# Reading a minibinder interface on a TF-B3 domain

A leucine on a loop between two strands is the landmark of this site, offering a binder both a greasy side chain to cover and a backbone to hydrogen-bond with. It belongs to the target, a TF-B3 domain-containing protein from Malvaceae, and the sequence shown may be just one domain. All structures and binding effects here are computed predictions, with no experimental measurement behind them.

Target sequence: MELCSKILKRTDVEVRLSFPTATMRKHFRLDQEGGKSVDFKVTDKYAKVWPFRLYTRNNGHPKPVLTKGWINFVKKNKLRVGDKVIFFVHENGDQLGIRVQRNIKLLGQEHWAEYM

Starting binder: NEEEEEEKEAMVEEQLLSLHQLFQKVLKKNKKVDPRKFLREAKSNLYELLEQSGLDSEKLKKLAKKILRELAKLAKEMEKKNGGGEEDEEEENQ

In silico complex, binder last:
Amino acid sequence: MELCSKILKRTDVEVRLSFPTATMRKHFRLDQEGGKSVDFKVTDKYAKVWPFRLYTRNNGHPKPVLTKGWINFVKKNKLRVGDKVIFFVHENGDQLGIRVQRNIKLLGQEHWAEYM
Amino acid sequence: NEEEEEEKEAMVEEQLLSLHQLFQKVLKKNKKVDPRKFLREAKSNLYELLEQSGLDSEKLKKLAKKILRELAKLAKEMEKKNGGGEEDEEEENQ
Repeated sequence: MELCSKILKRTDVEVRLSFPTATMRKHFRLDQEGGKSVDFKVTDKYAKVWPFRLYTRNNGHPKPVLTKGWINFVKKNKLRVGDKVIFFVHENGDQLGIRVQRNIKLLGQEHWAEYM
Repeated sequence: NEEEEEEKEAMVEEQLLSLHQLFQKVLKKNKKVDPRKFLREAKSNLYELLEQSGLDSEKLKKLAKKILRELAKLAKEMEKKNGGGEEDEEEENQ
């Protein structure tokens, strides 16, 4: 089950990942009092585990961010602006997965190739 | 270490094979594609992936060349299959 996806912008590659919707915030029940953070792990296509920290901003901003672990993931896997990142829940329950697709242009059309 | 390099090589190998499948799908959906343009762009995408990997791997270079040969063969086969019936009039009849 897909939770969310985002096409990476420059700040997502250089600083932190912000999500386009509050879906991740609701999944981790970060709607409760205060600015909160949750540490969680995702598995990629190659079964490697990546730790992340999801953080809710103090000003009530609806879009949470990944701050810890995200830039390491970007650097280690050479992600770039325009890549699509997909977070989902594995069929067996509470395990989270991540996939990355890369946009390629071929014959004047755009296609999403599986990258990781 | 050597295990990390082998893991990275296997990952890039899978990425090349993913591109191969995507390129085959594109070619089969676009029956009137210019095969020279298609192969030139496919080559560019495959070699960009190799360059960004940072690996100096003869195995991956050989795989990329093999993929390009197979795509060229498929493009030739698709031209015969898709264009043979209506384009038999080579000399501009009428």

The 94-residue minibinder meets the target with two helices and their connecting loop. Helix 1 touches the target's Tyr46 and the strand residues Ile104, Leu106, His111, Ala113 and Tyr115. The binder's loop and helix 2 cover the landmark, Leu107, and helix 2 continues toward the target's Arg80 and Arg102. Each candidate applies its swaps to the incumbent, the best design so far, and is compared with it.

## 1. E41R

E41R, in helix 2, underperforms the starting design in silico by a wide margin. The binder's Glu41 hydrogen-bonds to the backbone of target Leu107, and with arginine there, no reliable binding pose emerges. A carboxylate can accept a bond from a backbone NH while arginine cannot, which may explain the loss. Glu41 stays.

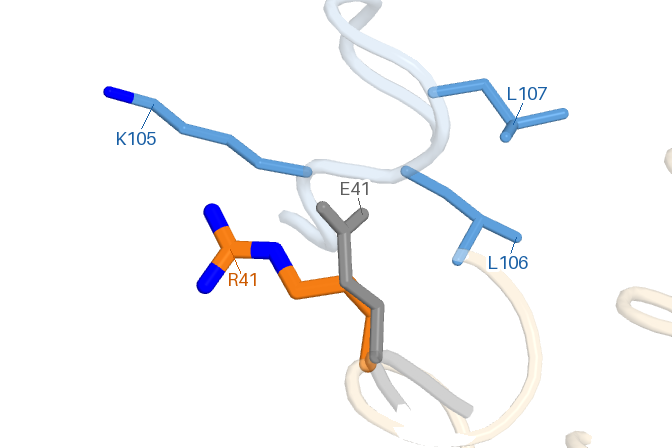
E41R beside target Lys105, Leu106 and Leu107, with the old side chain gray, the new one orange and target residues blue. These views use one predicted model apiece and draw its polar contacts as dashes; the text goes by what most predictions agree on, which may be fewer bonds.

## 2. L19Y

The helix 1 swap L19Y is predicted to be beneficial. Binder Leu19 only grazes the target's Ile104 and Ala113, whereas tyrosine packs against both, probably because its ring fills spare room.

Elsewhere, binder Ser18 gains a hydrogen bond to the target's Glu114 backbone, and binder Leu49 settles against target Tyr115. Binder Gln52 gives up its bond to target Arg80 and rests on Lys78. This candidate becomes the incumbent.

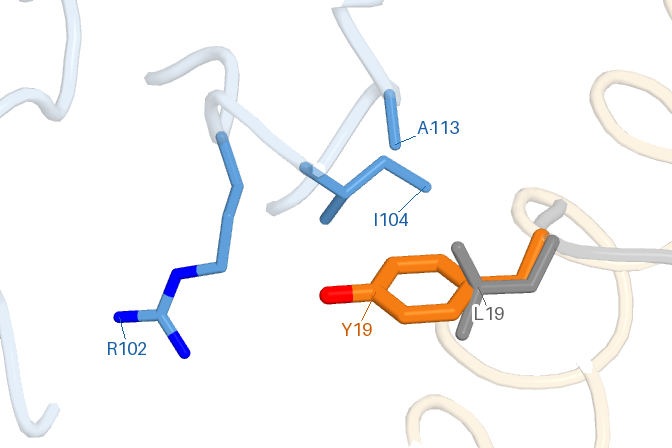
L19Y with target Arg102, Ile104 and Ala113.

## 3. K37R

K37R, in helix 2, is predicted to be neutral. The incumbent's Lys37 skims target Leu107, and arginine lies more fully against it with the same charge. The added contact brings no evident advantage, so lysine remains.

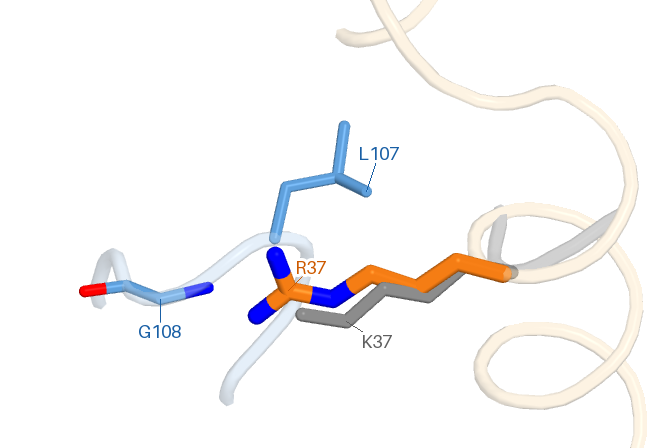
K37R near target Leu107 and Gly108.

## 4. E14Q and L22Y

Together, the helix 1 swaps E14Q and L22Y are predicted to be strongly deleterious. In the incumbent, Glu14 leans on target Tyr46, and Leu22 nestles against target Ile104, His111 and Ala113. The candidate has no trustworthy pose. Tyrosine may be too bulky for that space, but the charge lost at position 14 could also matter. Neither swap is kept.

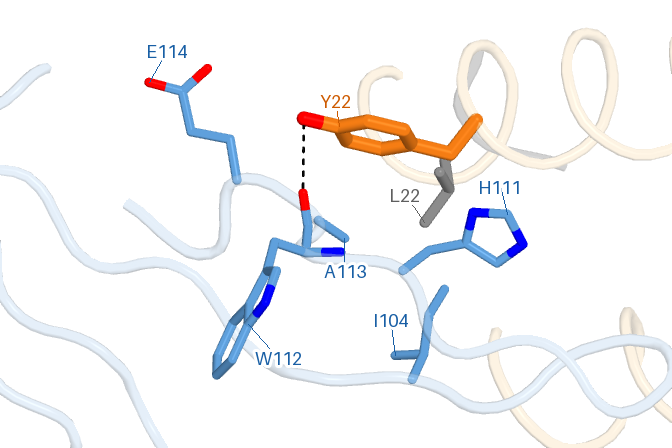
L22Y among target Ile104, His111, Trp112, Ala113 and Glu114.

## 5. F38D and Q52V

A candidate carrying F38D and Q52V, both in helix 2, underperforms badly in silico. Binder Phe38 normally covers target Leu106 and Leu107, while binder Gln52 rests on target Lys78 and hydrogen-bonds to Arg102 and Tyr115. After the swaps, the binder cannot be placed with confidence. Aspartate would bring charge to an oily patch, and valine's side chain cannot hydrogen-bond, so either could be responsible. Both are dropped.

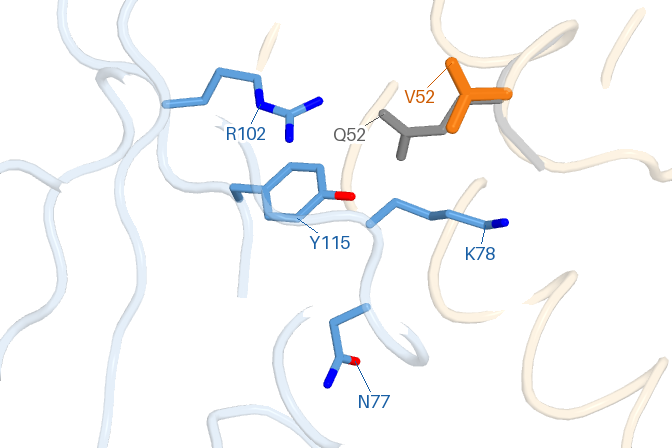
Q52V laid onto the earlier design's pose, with target Asn77, Lys78, Arg102 and Tyr115.

## 6. E48S

Shortening a helix 2 side chain with E48S is predicted to be deleterious. Binder Glu48 forms a salt bridge with target Arg80, but serine, short and uncharged, holds no lasting contact. A new backbone hydrogen bond from binder Met11 to target Tyr46 apparently fails to compensate. The incumbent keeps its glutamate.

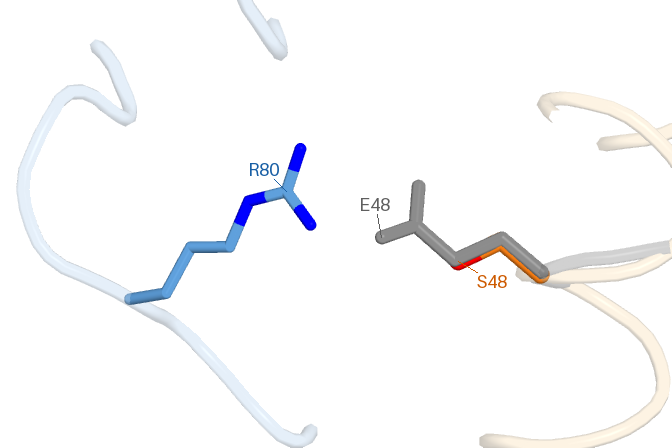
E48S opposite target Arg80.

## 7. Y19R

With Y19R in helix 1, the candidate underperforms heavily in silico. Arginine still lies against target Ile104 and Ala113, and binder Met11 gains the backbone bond to target Tyr46. However, the contacts that arrived with tyrosine at binder Ser18, Leu49 and Gln52 disappear. A flexible, charged chain probably suits this nonpolar surface less well than a ring, and it would also sit near target Arg102. Tyr19 stays.

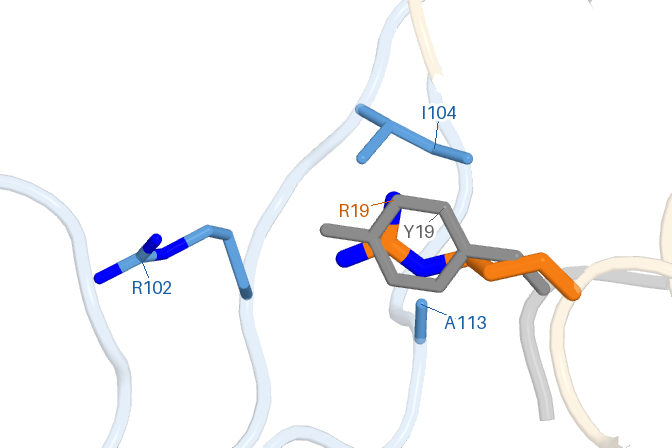
Y19R with target Arg102, Ile104 and Ala113.

## 8. E41R

E41R, now on a binder containing Tyr19, is predicted to be deleterious. This time a pose is available to inspect: the helix 2 arginine merely brushes target Lys105 and Leu106, and the bond to the Leu107 backbone is gone. The results on both backgrounds suggest that this position needs a hydrogen-bond acceptor, and a positive charge near target Lys105 may add a penalty. Glu41 is retained.

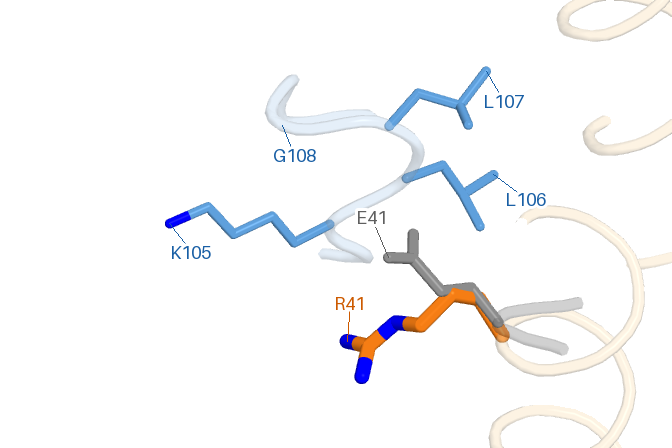
E41R alongside target Lys105, Leu106, Leu107 and Gly108.

## 9. F38L and L49I

The helix 2 pair F38L and L49I underperforms by a large margin in silico. Leucine at binder position 38 still touches target Leu106 and Leu107, as phenylalanine does, but isoleucine at 49 loses the steady contact that leucine makes with target Tyr115. Both swaps preserve hydrophobicity, so shape probably matters, whether through the missing ring or through isoleucine's branching close to the backbone. Their effects cannot be separated, and neither is adopted.

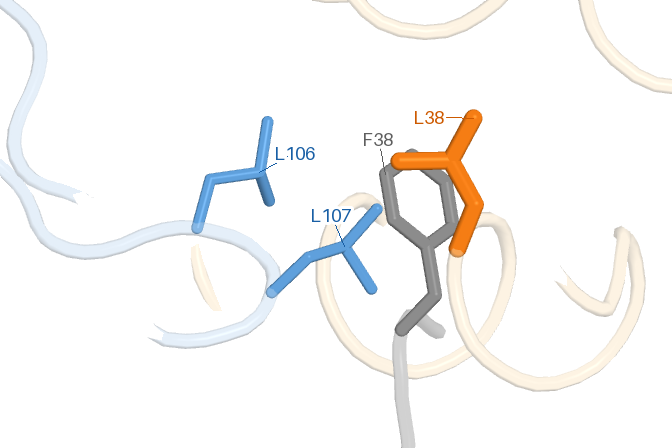
F38L against target Leu106 and Leu107.

## 10. V33Y and N45Y

Combining V33Y in the binder's loop with N45Y in helix 2 outperforms the incumbent in silico. Tyr33 sits on target Leu107, as valine did. The visible change is at binder position 45, where asparagine packs only against target Ile104, while tyrosine extends along Ile104, Lys105 and Leu106 and hydrogen-bonds to the Lys105 backbone. Broader coverage of the strand is a plausible reason for the gain, though neither swap is tested alone. Both enter the new incumbent.

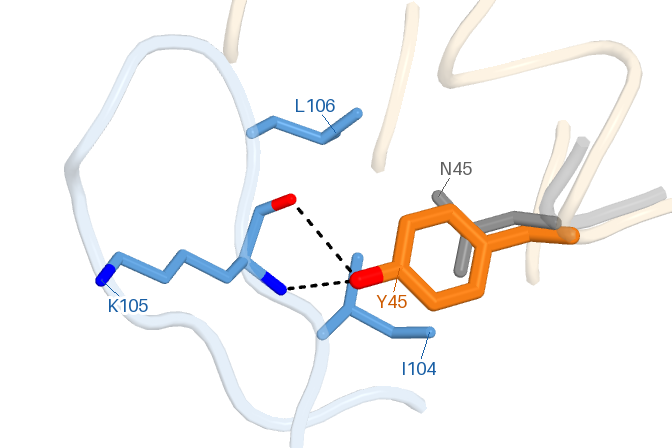
N45Y along target Ile104, Lys105 and Leu106.

## 11. S18H and V26K

S18H with V26K, both in helix 1, is predicted to be severely deleterious. The incumbent's Ser18 fits against target Glu114 and bonds to its backbone, and its Val26 contacts target Leu106 and His111. No convincing pose is found for the candidate. Histidine could crowd a close approach, or lysine could bury a charge where valine fits comfortably. The incumbent is unchanged.

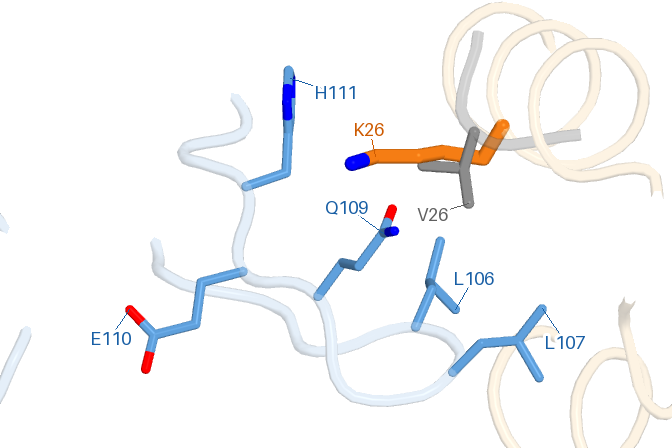
V26K near target Leu106, Leu107, Gln109, Glu110 and His111.

## 12. Q15E and L22F

In silico, the helix 1 swaps Q15E and L22F underperform sharply. Binder Gln15 lies on target Tyr115 and bonds to its backbone, but glutamate only grazes target Lys45 and Glu114. Phenylalanine at binder position 22 keeps target Ile104 and His111 while trading Ala113 for Gln109 and Glu110.

The whole pose shifts. Binder Lys8 now meets target Tyr46 and binder Val26 reaches target Leu107 and Gln109, while binder Glu14 and Ser18 lose their partners. The ring may push the helix aside, or the lost glutamine bond may let it slide. Both swaps are discarded.

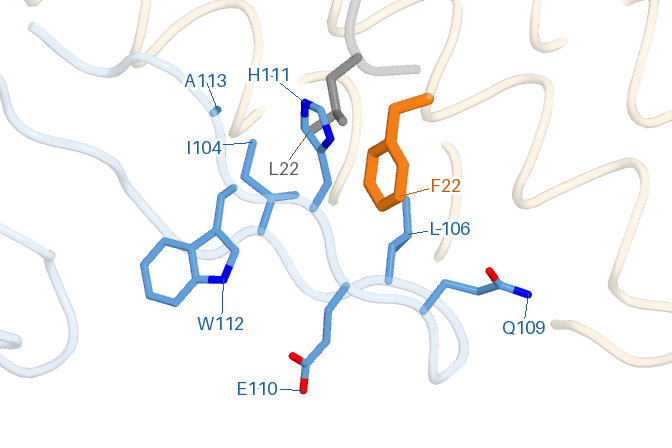
L22F with target Ile104, Gln109, Glu110, His111 and Ala113.

## 13. E7F and D34S

E7F in helix 1 and D34S in the loop are jointly predicted to be neutral. Binder Glu7 hardly reaches target Lys48, and phenylalanine finds no stable partner. At binder position 34, aspartate and serine alike just skim target Leu107. Both positions seem peripheral, and the incumbent stands.

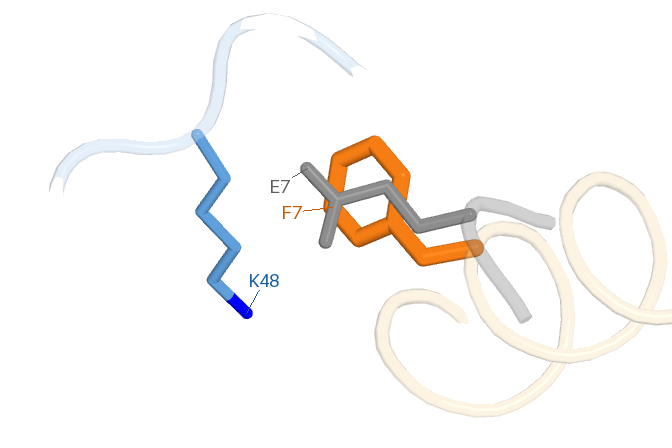
E7F near target Lys48.

## 14. M11R

The prediction for M11R, in helix 1, is neutral. Arginine preserves methionine's packing on target Tyr46, but it loses the backbone hydrogen bond and brings a positive charge close to target Lys48. These apparent drawbacks have little net effect, which the contacts alone do not explain. Met11 remains.

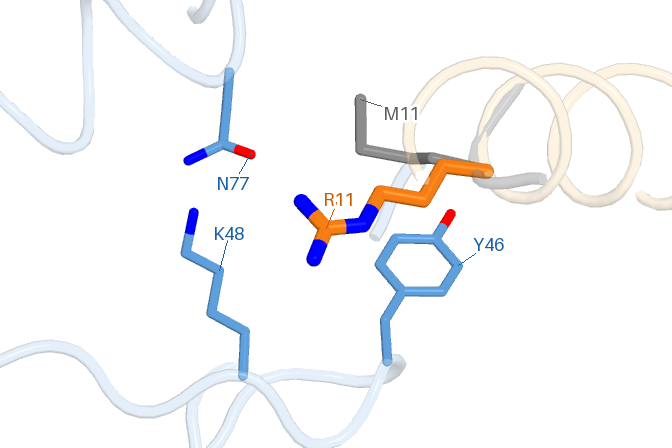
M11R beside target Tyr46, Lys48 and Asn77.

## 15. L22V

L22V, in helix 1, outperforms the incumbent in silico. Valine keeps leucine's contacts with target His111 and Ala113 but no longer reaches Ile104, so added contact cannot explain the gain. A smaller side chain may let the helix sit more comfortably while binder Tyr19, Phe23 and Tyr45 cover Ile104. That would fit the poor results with rings at position 22, although those came with second swaps. Val22 is carried forward.

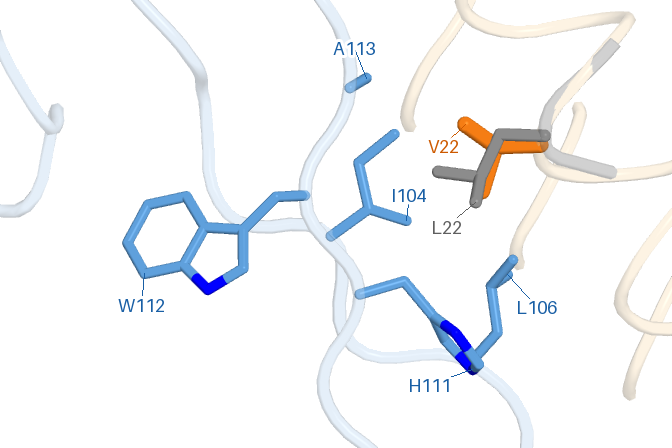
L22V among target Ile104, Leu106, His111, Trp112 and Ala113.

## 16. Y45F

Removing a hydroxyl from helix 2 with Y45F is predicted to be neutral. Phenylalanine covers target Ile104, Lys105 and Leu106 just as tyrosine does, without the bond to the Lys105 backbone. Whatever this position contributes therefore seems to come mainly from the ring. The incumbent keeps Tyr45.

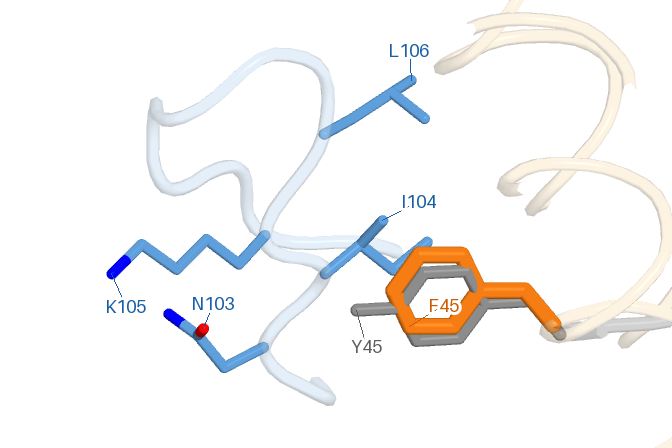
Y45F along target Asn103, Ile104, Lys105 and Leu106.

## 17. V22S

V22S, in helix 1, is predicted to be highly deleterious. Serine touches target His111 and hydrogen-bonds to it, but loses valine's contact with Ala113. Binder Asn30 also gains contact with target Leu107. Neither addition appears to make up for placing a small polar group in a largely nonpolar space, so Val22 stays.

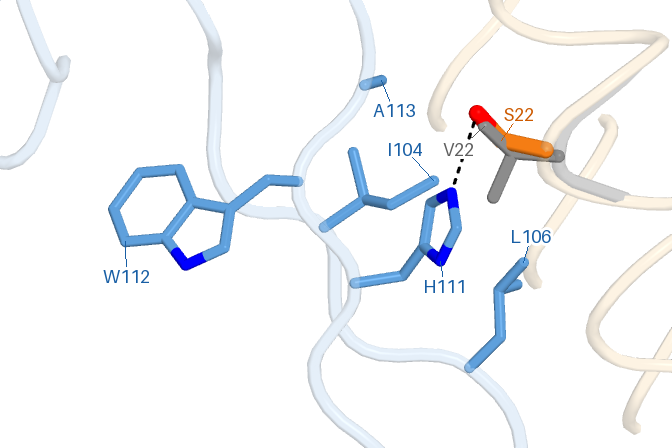
V22S among target Ile104, Leu106, His111, Trp112 and Ala113.

## The resulting design

The best design overall is candidate 15, which carries L19Y, L22V, V33Y and N45Y. It far outperforms the starting binder in silico, and its interface is predicted with confidence.

Final binder: NEEEEEEKEAMVEEQLLSYHQVFQKVLKKNKKYDPRKFLREAKSYLYELLEQSGLDSEKLKKLAKKILRELAKLAKEMEKKNGGGEEDEEEENQ

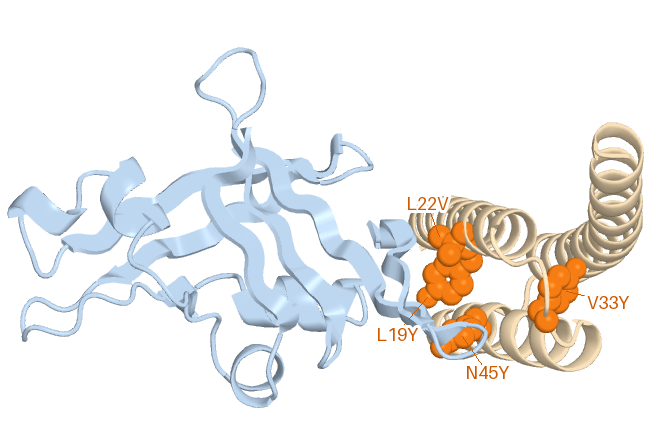
The whole final complex, with the target pale blue, the binder pale orange and side chains that differ from the start as orange spheres.

## What this target wants from a binder

The predictions favor close nonpolar coverage of the target's Ile104, Leu106, Leu107, His111 and Ala113. On the binder, that means an aromatic ring at 19 and a compact hydrophobic residue at 22, where valine does better than leucine or serine. At 45, tyrosine and phenylalanine serve about equally. Binder Phe23, Val26, Tyr33 and Phe38 complete the surface, though none is tested alone.

Around this core, the predictions favor glutamate at binder position 41 for the target's Leu107 backbone and at 48 for its Arg80. Binder Gln15, Ser18 and Gln52 supply further hydrogen bonds and seem worth preserving, on the weaker evidence of paired swaps. Binder positions 7, 11, 34 and 37 tolerate the changes tried.

The computed results argue against arginine at binder positions 19 and 41 and serine at 22 and 48. Less certainly, they also discourage rings at 22 and charges at 26 or 38. An extra contact or hydrogen bond does not by itself improve predicted binding here, and the size and polarity of each side chain appear to matter more.